Engineer: The target is a ParB/Sulfiredoxin domain-containing protein from Planctomycetota.

Target sequence: MAGPIVVRVDPRALHLPTTRPEGADPAKLQRQIARFGRSSDGMPEIQETRGSDGHFMINDGVTRATRIAKLAPGDDVPAIIIAQSRHPVGMLRTIQEKLP

Starting minibinder: MSRRARRRARRKIARQGRKVVREALRTYGPRLAEKARRFGRRLVGELEAYDDFSDEELARFLRRHVRRSARIFREAPEYFDDN

Folding the sequences together gives this model.
Amino acid sequence: MAGPIVVRVDPRALHLPTTRPEGADPAKLQRQIARFGRSSDGMPEIQETRGSDGHFMINDGVTRATRIAKLAPGDDVPAIIIAQSRHPVGMLRTIQEKLP
Amino acid sequence: MSRRARRRARRKIARQGRKVVREALRTYGPRLAEKARRFGRRLVGELEAYDDFSDEELARFLRRHVRRSARIFREAPEYFDDN
């Protein structure tokens, strides 16, 4: 596989993994809000899987994606595709659908 | 995904996960090894895609996750374990 593909994405459109069907852990989210507010400066890439339907599921980064989606809607975040799936992921809920 | 396919994917993830966890422990220490272990468990429940991965592809996928997580731990530790 070629080297990592880094993209800028709207975090609101990212799909949640099945381990987080209700979205970000509230305690982790509040700690991150207190630390960083609405800033994405220095934010590491969201790790994601590309589904066969062209949608993306988060493998790692649910909390930071949620923070930006909530506090700075319209801002994009860096993401890296670490896998591609032969199955769609668009049936999973999105960050936007499960914003607190 | 069929029940048989899910069981196959689970076995492959467990096998390759153990290899990657041992490597992560040696190279990066227990924090990254535990993150790799949790990631492997999560994959069993999330996507059927891994039934179609070869052992080598699955190992590369798991190692990529660990390498990116190690970079986060080193460079932006406030974001480590961010699910």

Analyst: All structures and outcomes here are computed, from comparisons of predicted interfaces, rather than measured.

Engineer: What does Phe61→Asn/Glu78→Phe do to the binder?

Analyst: The predicted effect is negative. On helix 3, Asn61 keeps the contact with target Ala83 but loses Ile82. In the tail, Phe78 touches more of the target's helix but gives up a salt bridge to its Arg35. Either loss could be responsible.

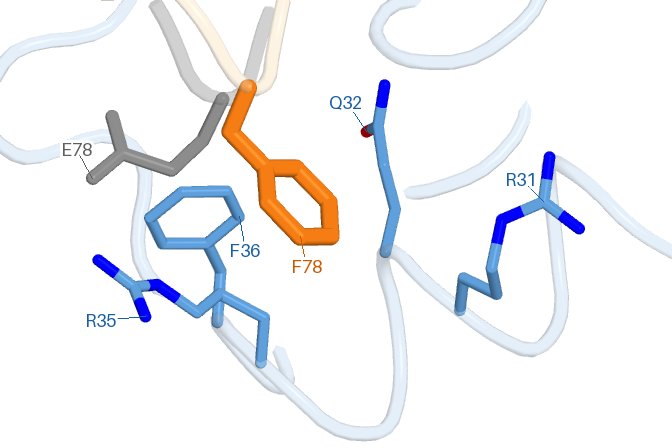
Glu78→Phe beside target Arg31, Gln32, Arg35 and Phe36, with the old side chain gray, the new one orange and target residues blue. Here and below, any dashes link polar atoms that lie close in one sampled model; the text counts only contacts that most of the models share.

Engineer: And Ser69→Asp/Arg71→Lys, both on helix 3?

Analyst: It scores below the starting design. Ser69 only grazed target Gln47, and Asp69 finds no lasting partner. The binder shifts, and the salt bridge from position 71 to target Glu45 disappears. An added negative charge may sit poorly near the target's Asp60.

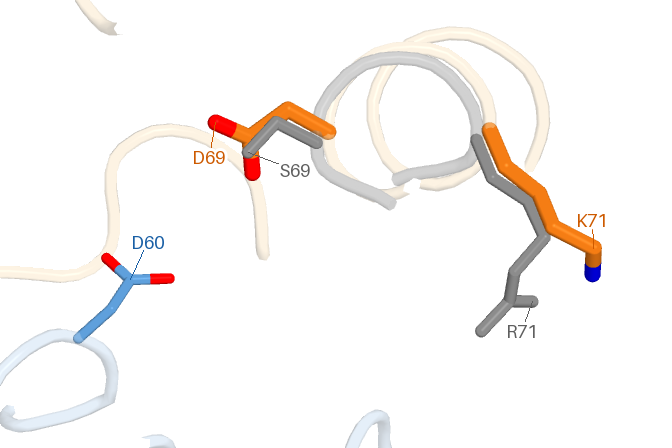
Ser69→Asp/Arg71→Lys near target Asp60, with the old binder superimposed on the new pose.

Engineer: How about Glu46→Ile/Asp82→Ser?

Analyst: This is expected to be a much weaker binder, with no reliable placement on the target. Glu46, on helix 2, rested against target Thr18. Asp82, in the tail, hydrogen-bonded to target Gln32 and Thr63 and formed a salt bridge with its Arg64. Both carboxylates go at once.

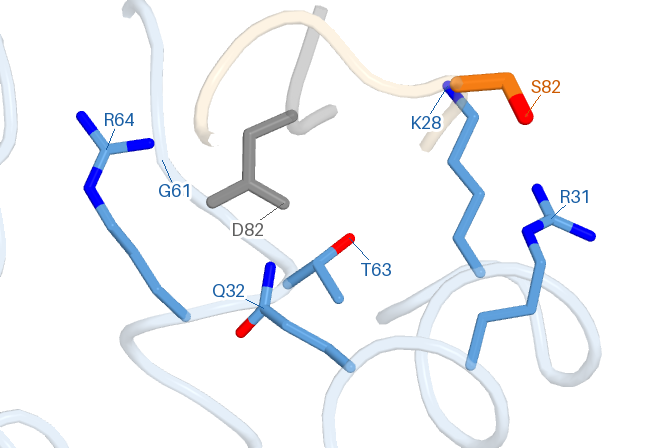
Asp82→Ser overlaid on the earlier pose, near target Gln32, Thr63 and Arg64.

Engineer: What about Glu46→Tyr/Asp52→Trp?

Analyst: It scores far below the starting design, and its docking is uncertain. Aromatic rings replace the acids that lay against target Thr18 and Arg86, and may be too bulky for those polar spots.

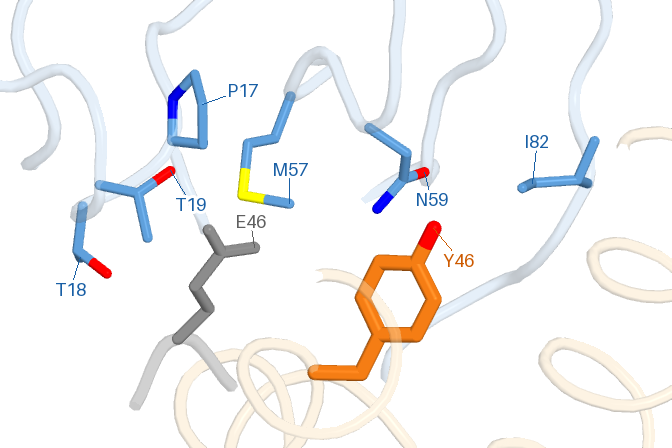
Glu46→Tyr overlaid on the earlier pose, near target Thr18, Thr19 and Met57.

Engineer: And Glu46→Met/Arg68→Ser?

Analyst: The variant is predicted to bind far more weakly. The binder shifts, and Met46 trades target Thr18 for Pro4 and Ile82, perhaps drawn to a more hydrophobic surface. On helix 3, Ser68 keeps none of the arginine's contacts with target Glu45, Gln47 and Ile80.

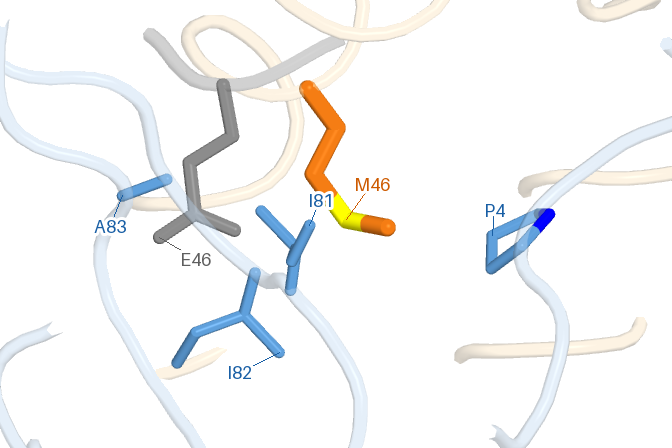
Glu46→Met near target Pro4 and Ile82, with the old binder superimposed on the new pose.

Engineer: What happens with Arg68→Pro/Asp82→Glu?

Analyst: It scores far above the starting design and becomes the working design. Pro68 only brushes target Gln47 and Ile80, while the longer Glu82 swaps a salt bridge with target Arg64 for one with Arg31. Elsewhere, binder Glu46 gains target Thr19, and binder Tyr50 gains Met57. Proline usually strains a helix, so the gain may reflect better overall seating, though neither edit can be credited alone.

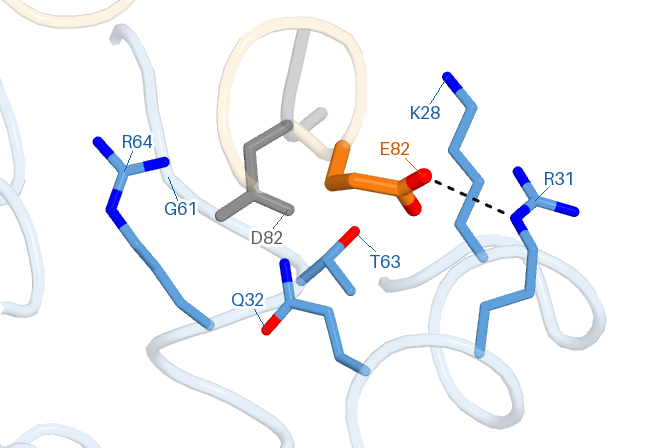
Asp82→Glu among target Arg31, Gln32, Thr63 and Arg64.

Engineer: From there, Asp52→Ala/Glu78→Asp?

Analyst: The predicted effect is strongly negative, and no dependable pose emerges. Alanine cannot keep the salt bridge from loop residue Asp52 to target Arg86, and the shorter Asp78 may fall short of target Phe36.

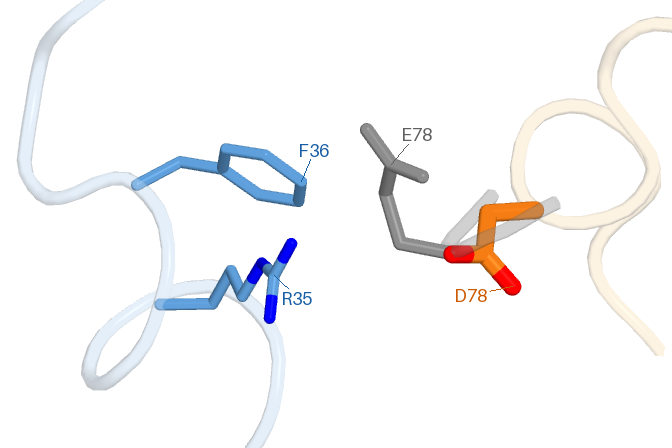
Glu78→Asp overlaid on the earlier pose, beside target Arg35 and Phe36.

Engineer: How does Glu46→Gln/Arg71→Lys fare?

Analyst: It scores far below the working design, with its placement unresolved. Glu46 was hydrogen-bonding to target Thr18 and Thr19, backbone included, and Arg71 paired with target Glu45. Glutamine turns one acceptor into a donor, which could spoil that network, but the lysine may contribute too.

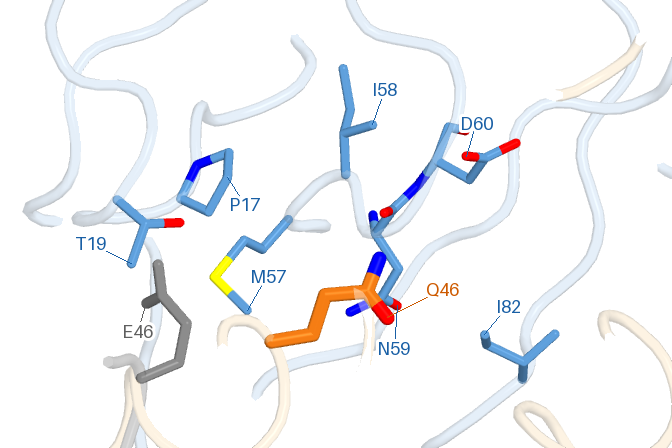
Glu46→Gln overlaid on the earlier pose, near target Pro17, Thr19 and Asn59.

Engineer: In the tail, what about Tyr79→Val/Asp81→Gln?

Analyst: That is expected to be a much weaker binder, lacking a trustworthy pose. Tyr79 nestled among target Gln32, Phe36, Met43, Pro44 and Arg64 and hydrogen-bonded to Arg67. Valine probably cannot fill that pocket. Asp81 hardly reached target Lys28, making it the less likely cause.

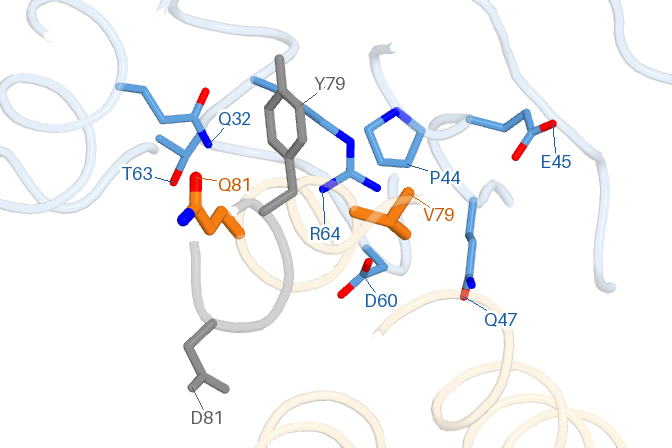
Tyr79→Val/Asp81→Gln overlaid on the earlier pose, near target Gln32, Pro44 and Arg64.

Engineer: And Phe39→Gly/Arg60→Ile?

Analyst: It is predicted to bind much more weakly, with no clear docking. Glycine removes the ring that lay against target Asn59 and may loosen helix 2. Arg60, on helix 3, had no consistent target partner, so any effect there is probably indirect.

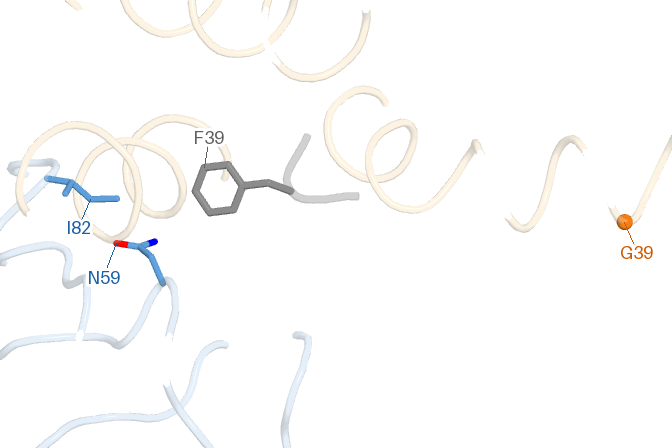
Phe39→Gly overlaid on the earlier pose, beside target Asn59 and Ile82.

Engineer: What does Glu57→Lys/Tyr79→Phe do?

Analyst: It scores far below the working design and has no reliable pose. Glu57, on helix 3, formed a salt bridge with target Arg86, which lysine would repel. Phe79 keeps the ring but lacks the hydroxyl for bonding to target Arg67.

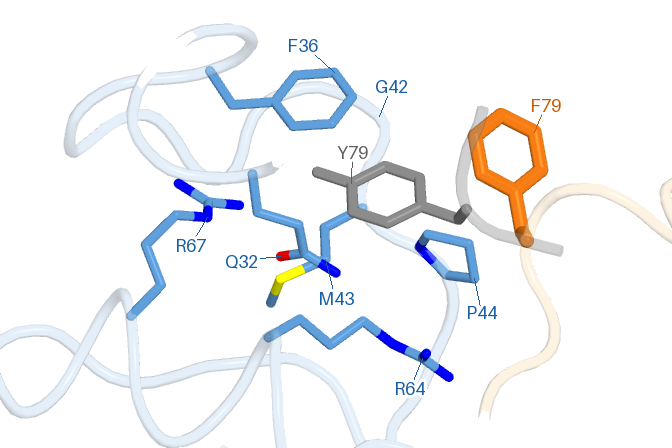
Tyr79→Phe overlaid on the earlier pose, among target Phe36, Pro44 and Arg67.

Engineer: How about the loop edits Phe53→Leu/Ala76→Gln?

Analyst: Their predicted effect is strongly negative. Phe53 lay against target Ala83 and Gln84, and Leu53 loses both. Gln76 adds a hydrogen bond to the backbone of target Gly42, but binder Glu48 and Tyr50 lose contacts. The ring may help seat the end of helix 2.

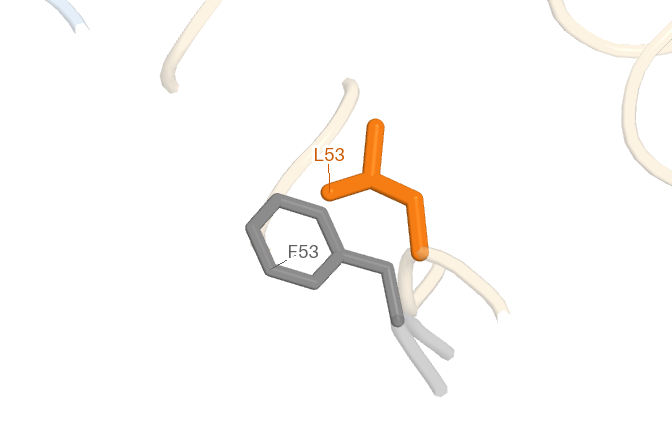
Phe53→Leu, with the old binder superimposed on the new pose and no target residue near enough to draw.

Engineer: And Ser69→Asn/Tyr79→Phe?

Analyst: A much weaker binder is expected, again without a settled pose. Ser69 was only skimming target Gln47. Both variants with Phe79 fare badly, which suggests that the hydrogen bond to target Arg67 matters, although each carries a second edit.

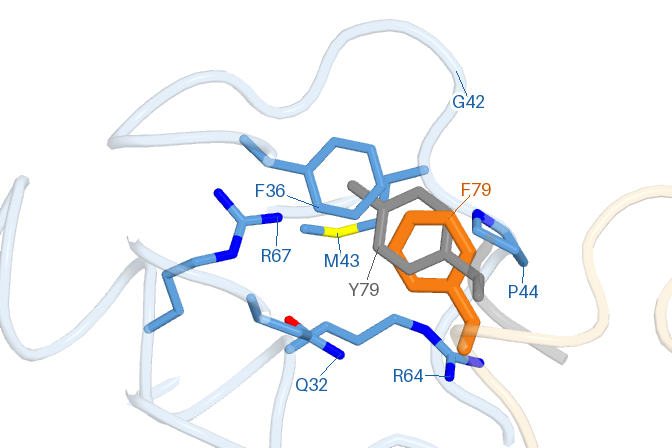
Tyr79→Phe among target Gln32, Phe36, Pro44 and Arg67.

Engineer: What about Ala49→Leu/Glu82→Asp?

Analyst: This is predicted to bind more tightly, and it becomes the working design. On helix 2, Leu49 keeps the backbone hydrogen bond to target Ser85 and adds contacts with Met57 and Val89, hydrophobic partners that suit leucine. The restored Asp82 trades target Arg31 for Arg64, though it sits near the like-charged Asp60. The added packing is a plausible cause, but it is not isolated.

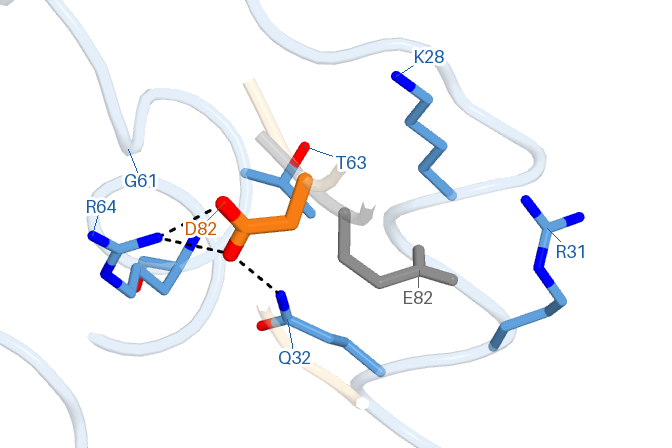
Glu82→Asp among target Arg31, Gln32, Thr63 and Arg64.

Engineer: On that background, Pro68→Ala/Arg71→Lys?

Analyst: It scores above the working design and takes its place. Ala68 rests on target Gln47 where proline touched Ile80, and Lys71 keeps the salt bridge to target Glu45. Binder Ser69 gains a hydrogen bond to target Gln47. Alanine may allow a more regular helix 3. Lys71 also appeared in two poorer variants, so their other edits or backgrounds probably mattered.

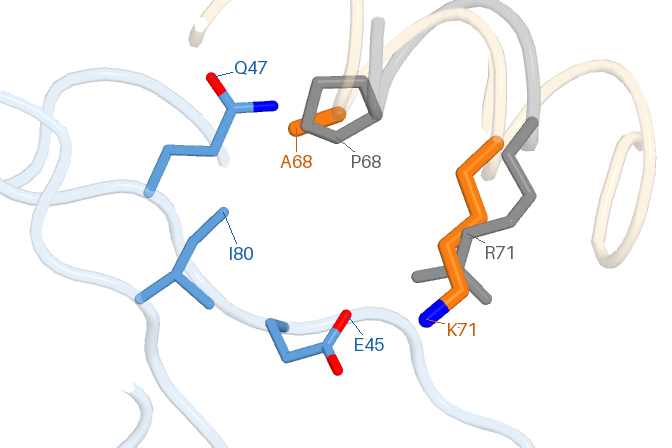
Pro68→Ala/Arg71→Lys beside target Glu45, Gln47 and Ile80.

Engineer: And Glu48→Gln/Arg64→Tyr?

Analyst: The predicted effect is about neutral, so the working design stays. Gln48 keeps the hydrogen bond to target His87, which uses the binder's backbone. Tyr64 retains target Ile82 and also reaches the target's N-terminus, from Met1 to Pro4. Those extra contacts bring no evident gain.

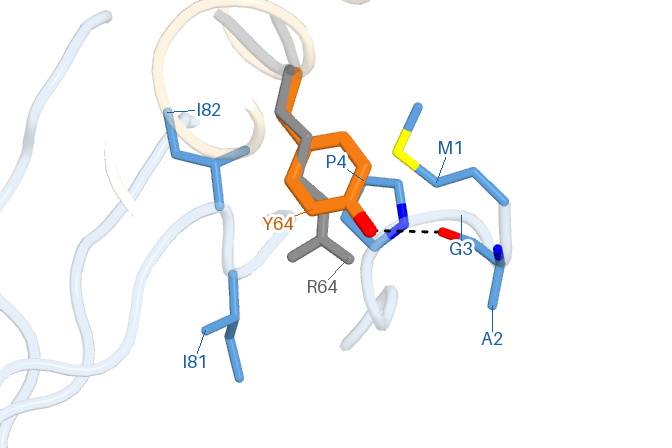
Arg64→Tyr beside target Met1, Ala2, Gly3, Pro4 and Ile82.

Engineer: What happens with Phe39→Gln/Glu46→Lys?

Analyst: It is predicted to bind far more weakly. Gln39 scarcely meets target Asn59, where the ring had packed. Lys46 loses the hydrogen bond to target Thr19 and lies against Met57 instead. Both edits plausibly loosen the hold of helix 2.

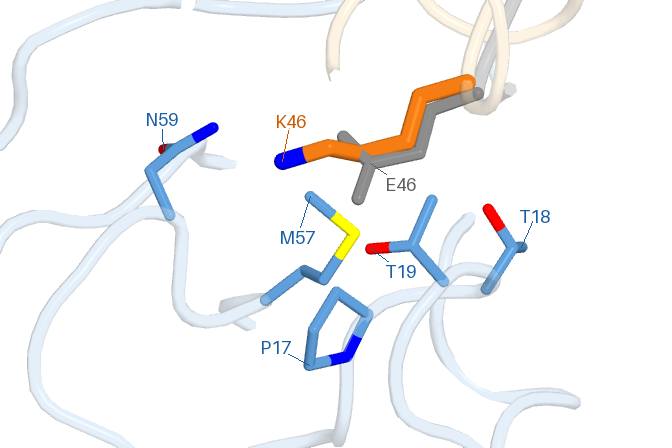
Glu46→Lys near target Thr18, Thr19 and Met57.

Engineer: Which design is best overall?

Analyst: The one carrying Ala49→Leu/Arg68→Ala/Arg71→Lys relative to the start. It scores far above the starting design, with a confidently predicted interface.

Final sequence: MSRRARRRARRKIARQGRKVVREALRTYGPRLAEKARRFGRRLVGELELYDDFSDEELARFLRRHVRASAKIFREAPEYFDDN

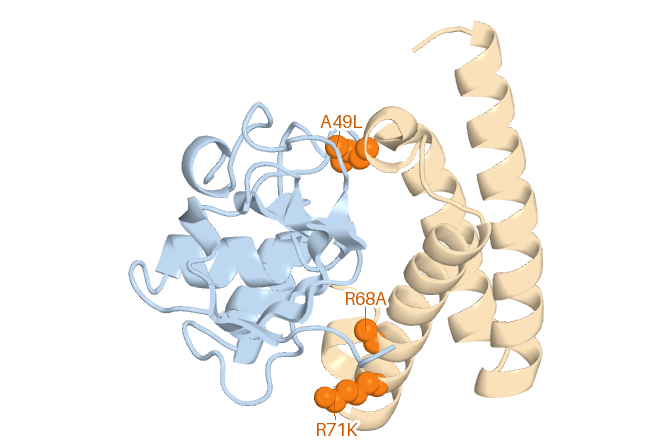
The final complex, with the target pale blue, the binder pale orange and side chains that differ from the start as orange spheres.

Engineer: So what does this target want from a binder?

Analyst: The edits came in pairs, so each preference is an inference. On binder helix 2, the predictions favor an aromatic residue at 39 against target Asn59, glutamate at 46 bonding to target Thr19, and leucine at 49 against target Met57 and Val89. Further along, they favor acids at 52 and 57 for target Arg86, and phenylalanines at 53 and 61 over the target's strand around Ala83.

On helix 3, they favor alanine at 68 and serine at 69 beside target Gln47, with a positive charge at 71 for target Glu45. In the binder's tail, they favor glutamate at 78 and tyrosine at 79, its ring by target Phe36 and Pro44 and its hydroxyl toward Arg67. Either acid appears acceptable at 82.

The predictions argue against replacing binder Glu46 or Tyr79, even with close relatives, against shrinking the aromatic side chains at the interface, and against removing the acids that face target Arg86.